# Nanobody variants against a bacterial ASCH domain-containing protein

Target, an ASCH domain-containing protein from bacteria: MNHLAIFTDSAIKDIFSGKKTIDSRFSLKRIPPFARVSSGDLVYIKKSGGKIMGQFKVKSVIFFDNLNEELFTKIKRDYNKYIKADKYFWNDHLESKYGTLMFISEVQPVLFPIYIEKRDRRPWVLLDDLKVVRHG

Starting nanobody, numbered sequentially rather than by an antibody scheme: QVQLQESGGGLVQAGGSLRLSCAASGFTVSTADSGWYRQAPGKEREFVAAIYSDGSTNYADSVKGRFTISRDNAKNTVYLQMNSLKPEDTAVYYCAASRIRGTLLKGYWGQGTQVTVSS

Structure prediction before any mutation:
């Protein structure tokens, strides 16, 4: 399964430098990537504004389907040194019920610019294949 | 084993033309994204032009209208036609290729060819 996901500029920098080794996604509802991502899946790294910057492979995954504040705080304490998220991220997701931790491997930047004309604003999208429009 | 071998670099006067060639082995260029980067001394490597597996092309703004990328599938070779050359185009030019097999991007670089544009 291939995925397309939006990352902040700081997350992209931390992924490419090797500092961020876990990507975390939290939600109130059962939406991707929760229960929809597996070890060996490919994630295309999209910058806000539509550029694909690179890719990584999911090494392993942990799902949380019964989050409460106590468990959420424990996840932050135990994993944020690898997730590299700021206080605003953790505060914004405090009420989440579902969580996904994806261990990052095989990070590869793109060699040639890839632009996507889609205006899909969802932070995580499931793909069968990478379908991109390349333009000059 | 994948190899990219550039040729066609050299010294040229401003306003002149050069054609760079990138001969590929170990893969078929029509199944890959290929292109050119350049690097002037003390500067970061910058994108110049790409030709994608579907035949579409992309150019850096600084070279649009002056440079043309193409490929010859029978010769397994990618070309960069450089016209109206300026001293600012002086750099080592690197051929690059990216293969997408299934879900994985793999990147390859040539050893580079020097282009020097004198005023």
């Amino acid at each position: 399964m291939n995925h397309l996901a939006i990352f902040t500029d700081s997350a992209i920098k931390d992924i490419f430098s090797g500092k961020k080794t876990i990507d975390s996604r939290f939600s109130l509802k059962r939406i991707p990537p929760f229960a929809r991502v597996s070890s060996g899946d490919l994630v295309y790294i999209k910058k806000s504004g539509g550029k694909i910057m690179g890719q990584f492979k999911v090494k392993s995954v942990i799902f949380f389907d019964n989050l409460n504040e106590e468990l959420f705080t424990k996840i932050k304490r135990d994993y944020n040194k690898y997730i590299k998220a700021d206080k605003y991220f953790w505060n914004d997701h405090l009420e989440s019920k579902y969580g996904t931790l994806m261990f990052i491997s095989e990070v590869q930047p793109v060699l040639f610019p890839i632009y996507i004309e889609k205006r899909d604003r969802r932070p995580w999208v499931l793909l069968d294949d990478l379908k991109v429009v390349r333009h000059g | 084993q994948v190899q990219l071998q550039e040729s066609g670099g050299g010294l040229v006067q401003a306003g002149g033309s050069l054609r760079l060639s990138c001969a590929a082995s170990g893969f078929t260029v029509s199944t890959a994204d290929s292109g050119w980067y350049r690097q002037a001394p003390g500067k970061e490597r910058e994108f110049v032009a790409a030709i994608y597996s579907d035949g579409s092309t992309n150019y850096a703004d600084s070279v649009k209208g002056r440079f043309t990328i193409s490929r010859d599938n029978a010769k397994n070779t990618v070309y960069l036609q450089m016209n109206s050359l300026k001293p600012e185009d002086t750099a080592v030019y690197y051929c690059a290729a990216s293969r997408i097999r299934g879900t994985l991007l793999k990147g390859y670089w040539g050893q580079g060819t020097q282009v020097t544009v004198s005023s």

Every structure and effect described here is a computed prediction, not a measurement.

## Glycine in place of Thr103

The starting nanobody is the first working design. Its Thr103, in the CDR3 loop, rests against the target's Asn2, and glycine removes that side chain. Predicted binding with glycine versus the working design: far stronger.

The Gly103 backbone hydrogen-bonds to the target's Tyr44 and Gln55, both in strands. Nearby, binder Ile100 gains contact with target Arg134, and binder Leu105 with target Gln108. The smallest and most flexible residue probably lets the loop settle more comfortably against these strands. The edit is carried forward.

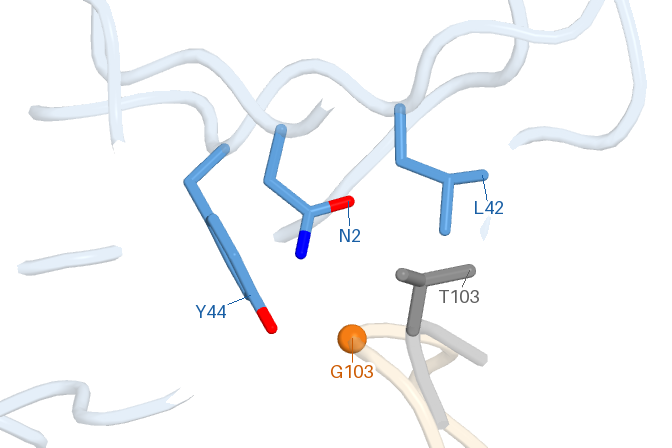
Glycine in place of Thr103 near target Asn2, Leu42 and Tyr44, with the old residue gray, the new one orange and the target's residues blue. In every panel, a dashed line is a polar contact in that particular model; only those that persist from model to model count as bonds in the text.

## Asparagine in place of Gly107

Farther along CDR3, Gly107 only grazes the target's Leu111. Asparagine, which adds a short side chain ending in an amide, is expected to improve binding.

Asn107 lies against Leu111 and hydrogen-bonds to the backbone of target Pro109. An amide likely suits this spot because a loop, even one with hydrophobic side chains, can leave polar backbone groups available to a partner. Asn107 joins the working design.

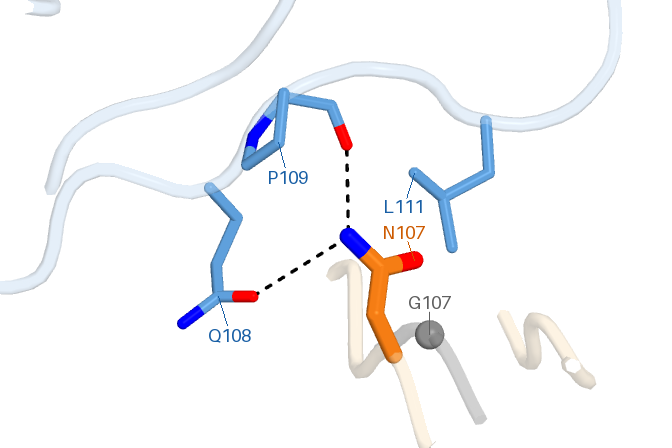
Asparagine in place of Gly107, with target Gln108, Pro109 and Leu111.

## Arginine in place of Gly102

This variant puts a long, positively charged side chain on CDR3 where Gly102 brushes the target's Asn2 and Leu42. Predicted affinity is essentially unaltered.

Arg102 skims the same residues and target Leu130 without forming a firm contact. There appears to be room for it but little to hold on to, and Gly102 stays.

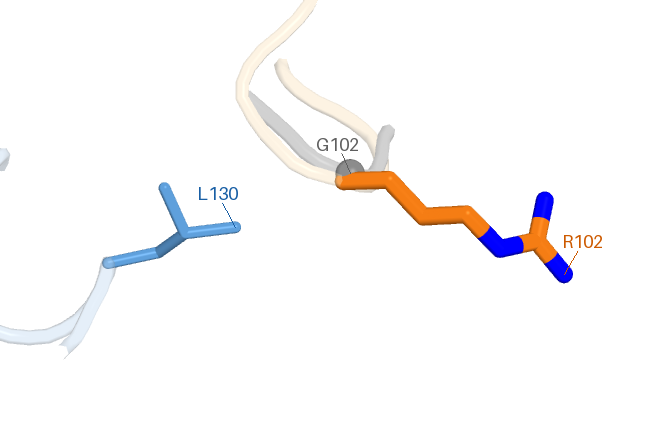
Arginine in place of Gly102, with target Leu130.

## Methionine in place of Ser34

Ser34, in CDR1, makes only marginal contact with the target's Phe112. Methionine in this part of the binder has a neutral influence on modelled binding.

Although larger and more hydrophobic, Met34 engages Phe112 no more than serine does, which suggests that the side chain is not aimed at the ring. The edit is not kept.

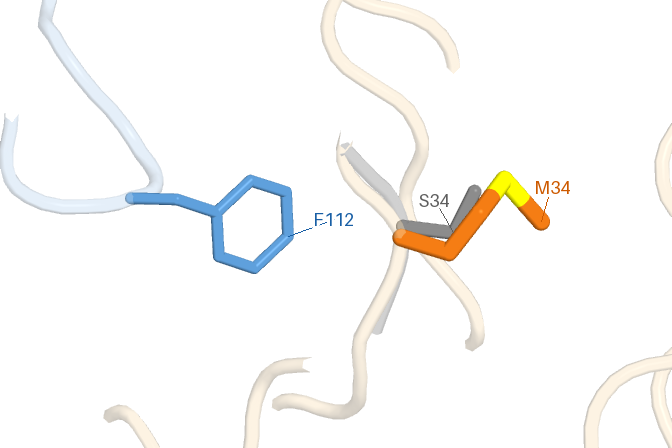
Methionine in place of Ser34, with target Phe112.

## Glutamate in place of Gly103

Gly103 holds the target's Tyr44 and Gln55 through backbone hydrogen bonds, and this edit gives it an acidic side chain. Against the working design, the glutamate variant is predicted to bind more weakly.

Glu103 presses on target Asn2 and keeps the bond to Gln55 but not the one to Tyr44. Binder Asp33 also loses its packing against target Arg134. A side chain beside Asn2 may disturb the seating of the loop. Glycine is retained.

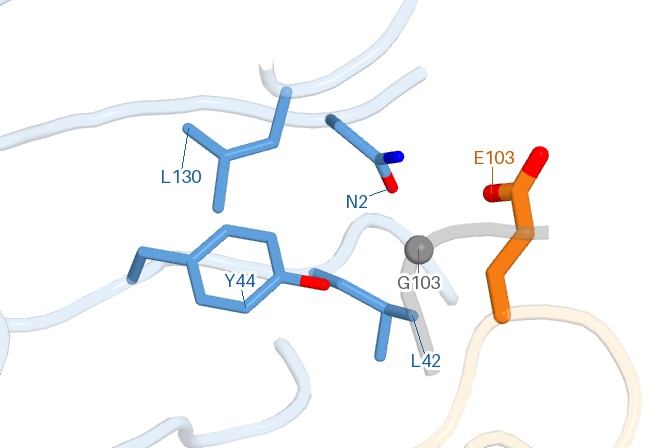
Glutamate in place of Gly103, with target Asn2, Leu42, Tyr44 and Leu130.

## Glutamine in place of Ser98

In the working design, Ser98 of CDR3 sits against the target's Phe112. Glutamine, also polar but with a longer reach, is expected to improve binding greatly.

Gln98 keeps that contact and hydrogen-bonds to the backbone of target Leu111 and Phe112. Binder Tyr52 gains a hydrogen bond to the backbone of target Pro113, and binder Leu105 now meets target Gly54. The amide probably spans a gap that serine cannot, fastening the target loop around which much of the binder gathers. Gln98 is carried forward.

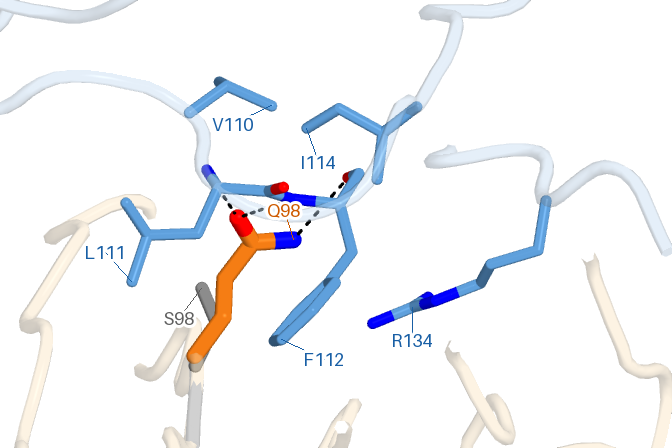
Glutamine in place of Ser98, with target Val110, Leu111, Phe112, Ile114 and Arg134.

## Proline in place of Gly103

Proline brings a rigid ring to the point where the binder's Gly103 bonds to target Tyr44 and Gln55. Predicted affinity is severely compromised.

Both backbone bonds persist, while Pro103 contacts target Asn2 and Leu42 and binder Ile100 loses contact with target Val132. The cost plausibly comes from the ring's bulk or its restriction of backbone angles. The working design keeps glycine.

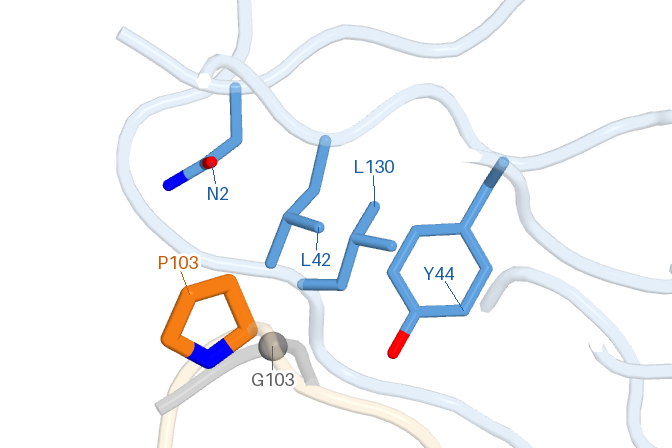
Proline in place of Gly103, with target Asn2, Leu42, Tyr44 and Leu130.

## Aspartate in place of Ser56

Ser56, in CDR2, lightly touches Arg134, His135 and Gly136 at the end of the target chain. Aspartate at this edge of the binding region neither favors nor disfavors predicted binding.

Asp56 rests on His135 but forms no salt bridge with Arg134. Chain ends are often mobile, which may limit the value of a contact here. Ser56 stays.

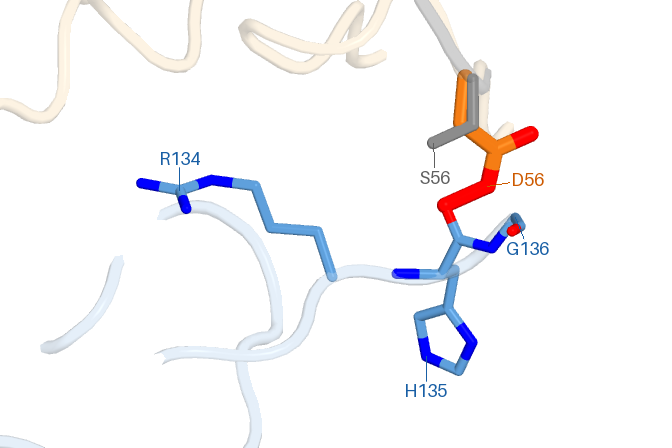
Aspartate in place of Ser56, with target Arg134, His135 and Gly136.

## Alanine in place of Gly103

Alanine adds just a methyl group to Gly103, the binder's backbone link to target Tyr44 and Gln55. Computed binding with alanine versus the working design: weaker.

The two hydrogen bonds remain, and Ala103 meets target Asn2. A penalty for so small and uncharged a group suggests either very tight space or a backbone shape that glycine adopts more easily. The edit is dropped.

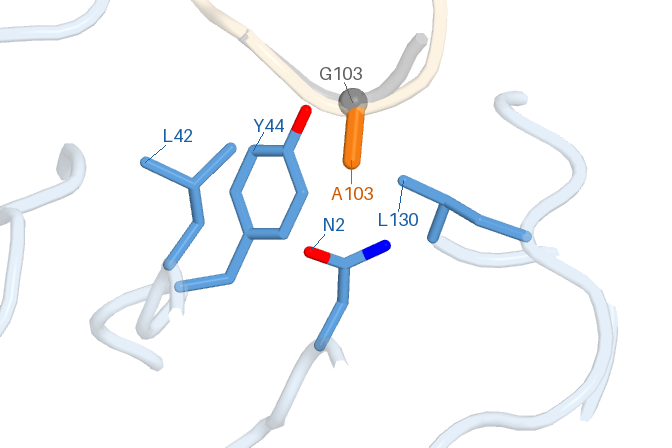
Alanine in place of Gly103, with target Asn2, Leu42, Tyr44 and Leu130.

## Threonine in place of Ser53

Ser53 of CDR2 is just within reach of the target's Arg134. Threonine, which keeps the hydroxyl and adds a methyl group, is expected to leave binding about as it is.

Thr53 makes the same glancing contact, so the extra methyl seems to find neither a partner nor an obstacle. Serine remains in the working design.

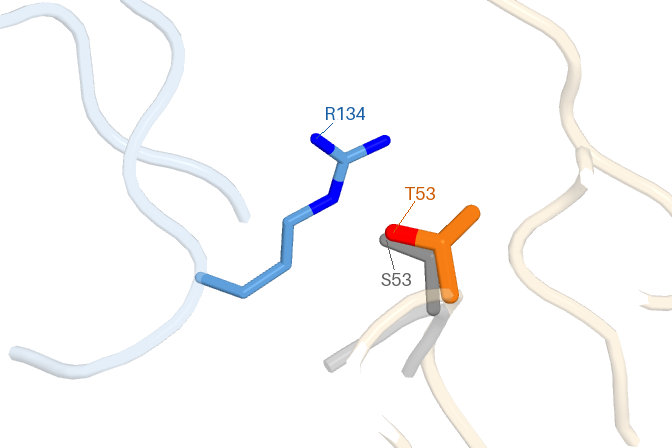
Threonine in place of Ser53, with target Arg134.

## Glycine in place of Asn107

With Gln98 now in the binder, this variant removes the Asn107 side chain, which bonds to the backbone of target Pro109 and lies on target Leu111. Modelled affinity is compromised.

Gly107 loses the bond and scarcely reaches Leu111. Binder Asp33 also loses its contacts with target Phe112 and Arg134, including the salt bridge to the latter, although binder Tyr52 picks up target Tyr115. The amides at 98 and 107 appear to make separate contributions, and Asn107 is kept.

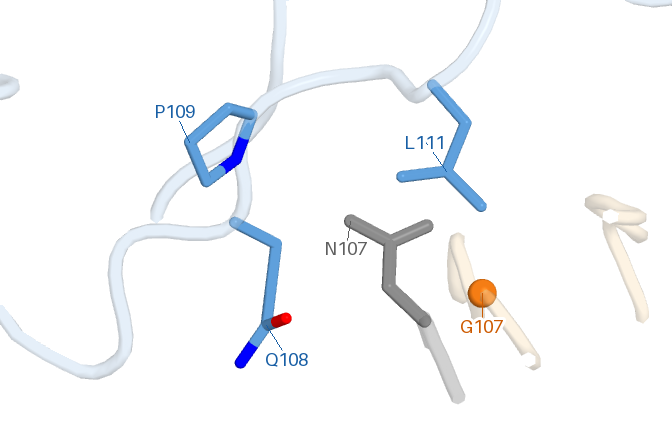
Glycine in place of Asn107, with target Gln108, Pro109 and Leu111.

## Arginine in place of Gly103

Here a long, basic residue replaces Gly103, whose backbone pairs with target Tyr44 and Gln55. Arginine at this point in CDR3 disfavors predicted binding.

Arg103 preserves both bonds and contacts target Asn2. It also hydrogen-bonds to the backbone of target Asp128 and forms a salt bridge with target Asp129, while binder Asp33 stops packing against target Arg134. The new polar contacts apparently do not repay the cost of fitting a side chain here, so glycine stays.

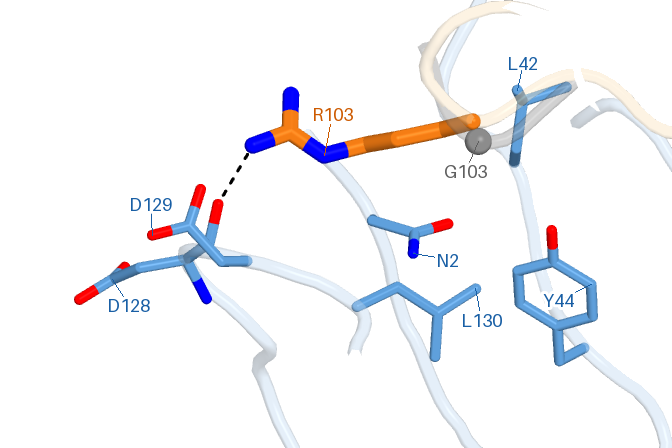
Arginine in place of Gly103, with target Asn2, Leu42, Tyr44, Asp128, Asp129 and Leu130.

## Glutamine in place of Ser56

Glutamine offers a longer, neutral side chain where the binder's Ser56 skirts target Arg134, His135 and Gly136. This variant and the working design are about equivalent in predicted binding.

Gln56 retains only a faint contact with His135. As neither an acid nor an amide makes a difference, the position probably contributes little. The edit is not adopted.

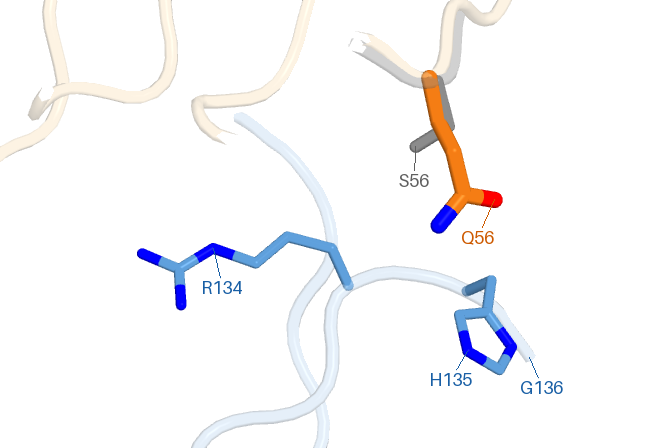
Glutamine in place of Ser56, with target Arg134, His135 and Gly136.

## Methionine in place of Ser34, with Gln98 present

The binder's Ser34 still only grazes target Phe112, now that binder Gln98 bonds to that residue's backbone. In this setting, methionine is expected to leave binding much the same.

Met34 remains marginal to Phe112. In CDR2, Ser53 gains a hydrogen bond to target Arg134 and Ser56 gains one to the backbone of target Gly136, while binder Ile100 parts from target Val132. These peripheral shifts may cancel or simply matter little. Ser34 is retained.

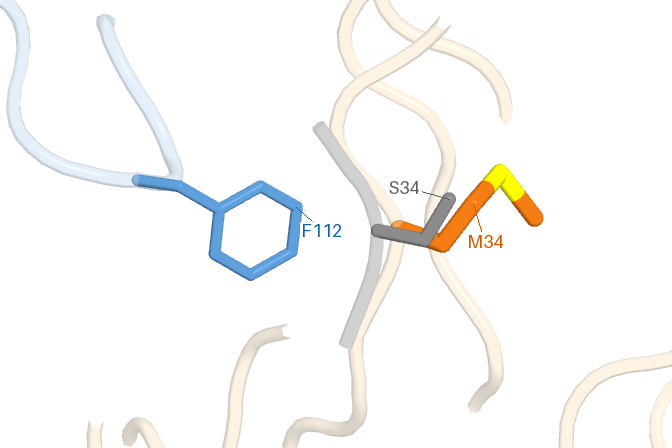
Methionine in place of Ser34, with target Phe112.

## Phenylalanine in place of Leu104

Leu104 of CDR3 lies against Leu42 in a target strand, and phenylalanine swaps its branched side chain for a larger, flat ring. Predicted affinity is reduced.

Phe104 still contacts Leu42, so the contacts alone do not explain the loss. The ring may match this surface less well despite being hydrophobic. Leu104 stays.

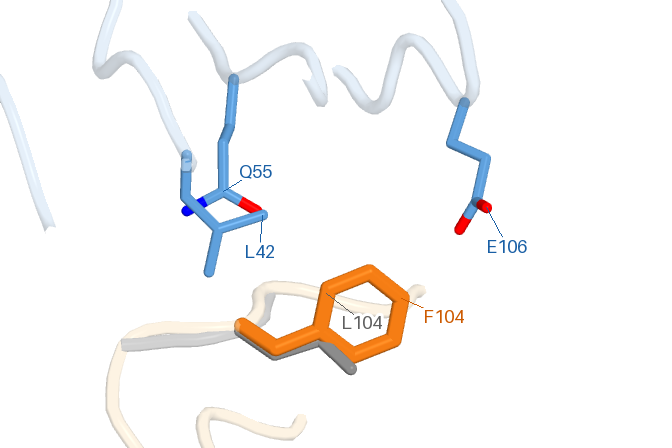
Phenylalanine in place of Leu104, with target Leu42, Gln55 and Glu106.

## Threonine in place of Gly103

This edit returns the starting residue to binder position 103, where glycine bonds to target Tyr44 and Gln55. With Gln98 and Asn107 in the binder, threonine here strongly disfavors modelled binding.

Thr103 keeps both backbone bonds, hydrogen-bonds to target Asn2 and touches target Asp129. However, binder Tyr37 loses its packing against target Leu111, as does binder Ile100 against target Val132. The backbone bonds alone therefore cannot account for glycine's advantage. More likely, a side chain that branches so close to the backbone strains the wider fit. The edit is discarded.

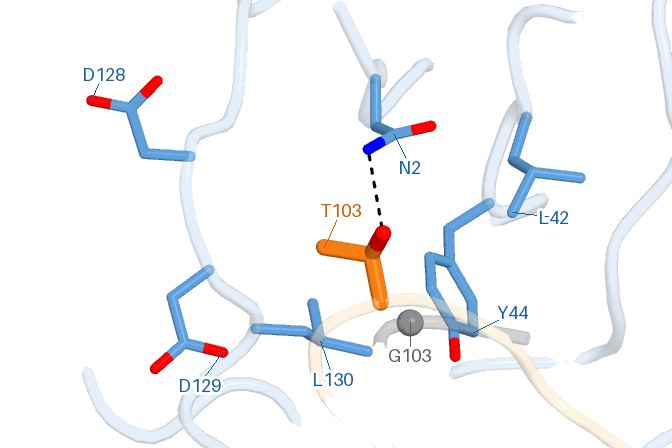
Threonine in place of Gly103, with target Asn2, Leu42, Tyr44, Asp128, Asp129 and Leu130.

## Arginine in place of Leu104

Arginine introduces a charge where the binder's Leu104 makes a hydrophobic contact with target Leu42. Predicted binding with arginine versus the working design: weaker.

Arg104 still rests on Leu42 and adds a salt bridge to target Glu106. Elsewhere, the binder's Asp33, Tyr37 and Ile100 lose packing against the target's Arg134, Leu111 and Val132, respectively. Like phenylalanine, arginine may be too large or poorly shaped for the space leucine fills. Leucine is kept.

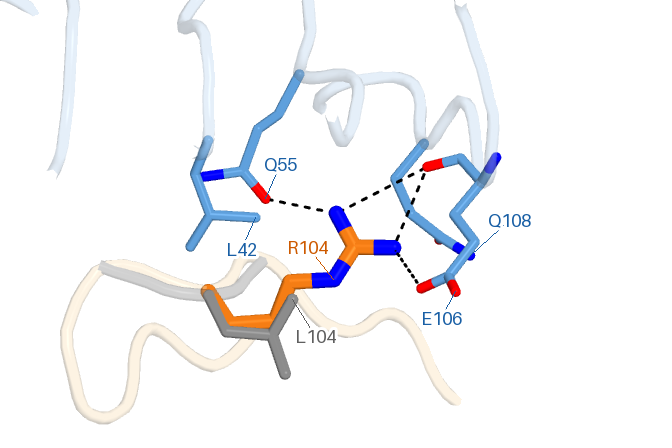
Arginine in place of Leu104, with target Leu42, Gln55, Glu106 and Gln108.

## Aspartate in place of Gly35

Gly35, at the end of CDR1, has only slight contact with the target's Phe112. Aspartate there is expected to weaken binding greatly.

The variant cannot be placed reliably on the target, so its contacts are unknown. In the working design, Phe112 is surrounded by binder residues including Tyr37, Phe47, Ala50 and Ala96. Glycine probably leaves room for the ring, whereas aspartate would push bulk and charge into a largely nonpolar pocket. Gly35 stays.

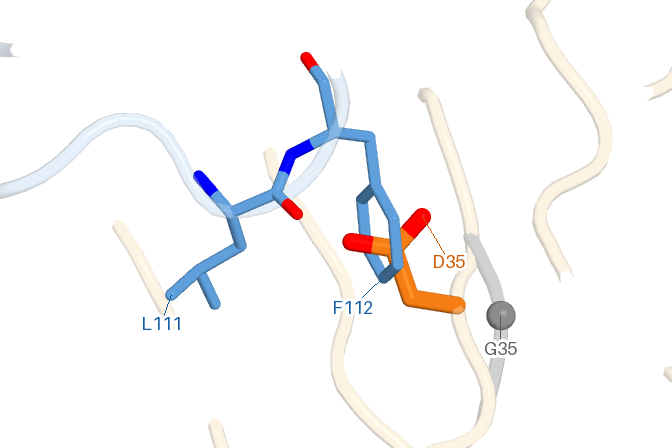
Aspartate in place of Gly35, laid onto the working design's pose, with target Leu111 and Phe112.

## The design with Gln98, Gly103 and Asn107

The best design of the series carries glutamine in place of Ser98, glycine in place of Thr103 and asparagine in place of Gly107. It is predicted to bind far more strongly than the starting nanobody, and its interface is modelled with confidence.

Final sequence: QVQLQESGGGLVQAGGSLRLSCAASGFTVSTADSGWYRQAPGKEREFVAAIYSDGSTNYADSVKGRFTISRDNAKNTVYLQMNSLKPEDTAVYYCAAQRIRGGLLKNYWGQGTQVTVSS

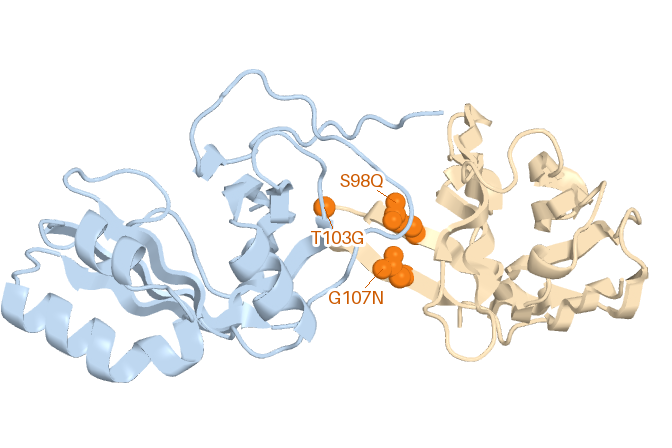
The final complex, with the target pale blue, the binder pale orange and the side chains that differ from the start shown as orange spheres.

## What this target wants from a binder

The predictions favor a binder that encloses the target's Leu111 and Phe112 and hydrogen-bonds to the backbone of their loop. The binder's Tyr37, Phe47, Ala50, Tyr52 and Ala96 surround Phe112 with aromatic and small nonpolar side chains, while Trp109 covers Leu111 and Asp33 pairs with target Arg134. None of these is varied, so their roles rest on modelled contacts alone. The variants directly support amides at binder positions 98 and 107, where glutamine and asparagine reach the loop's backbone.

Against the target's strands, the predictions favor glycine at binder position 103 and leucine at 104, with the unvaried Leu105 adding packing and a backbone bond to target Gln55. Binder positions 34, 53, 56 and 102 tolerate the edits tried but gain nothing from them.

The predictions disfavor every side chain tried at binder position 103, especially threonine and proline, along with phenylalanine or arginine at 104 and aspartate at 35. At 103 and 104, a close fit appears to be worth more than an added salt bridge.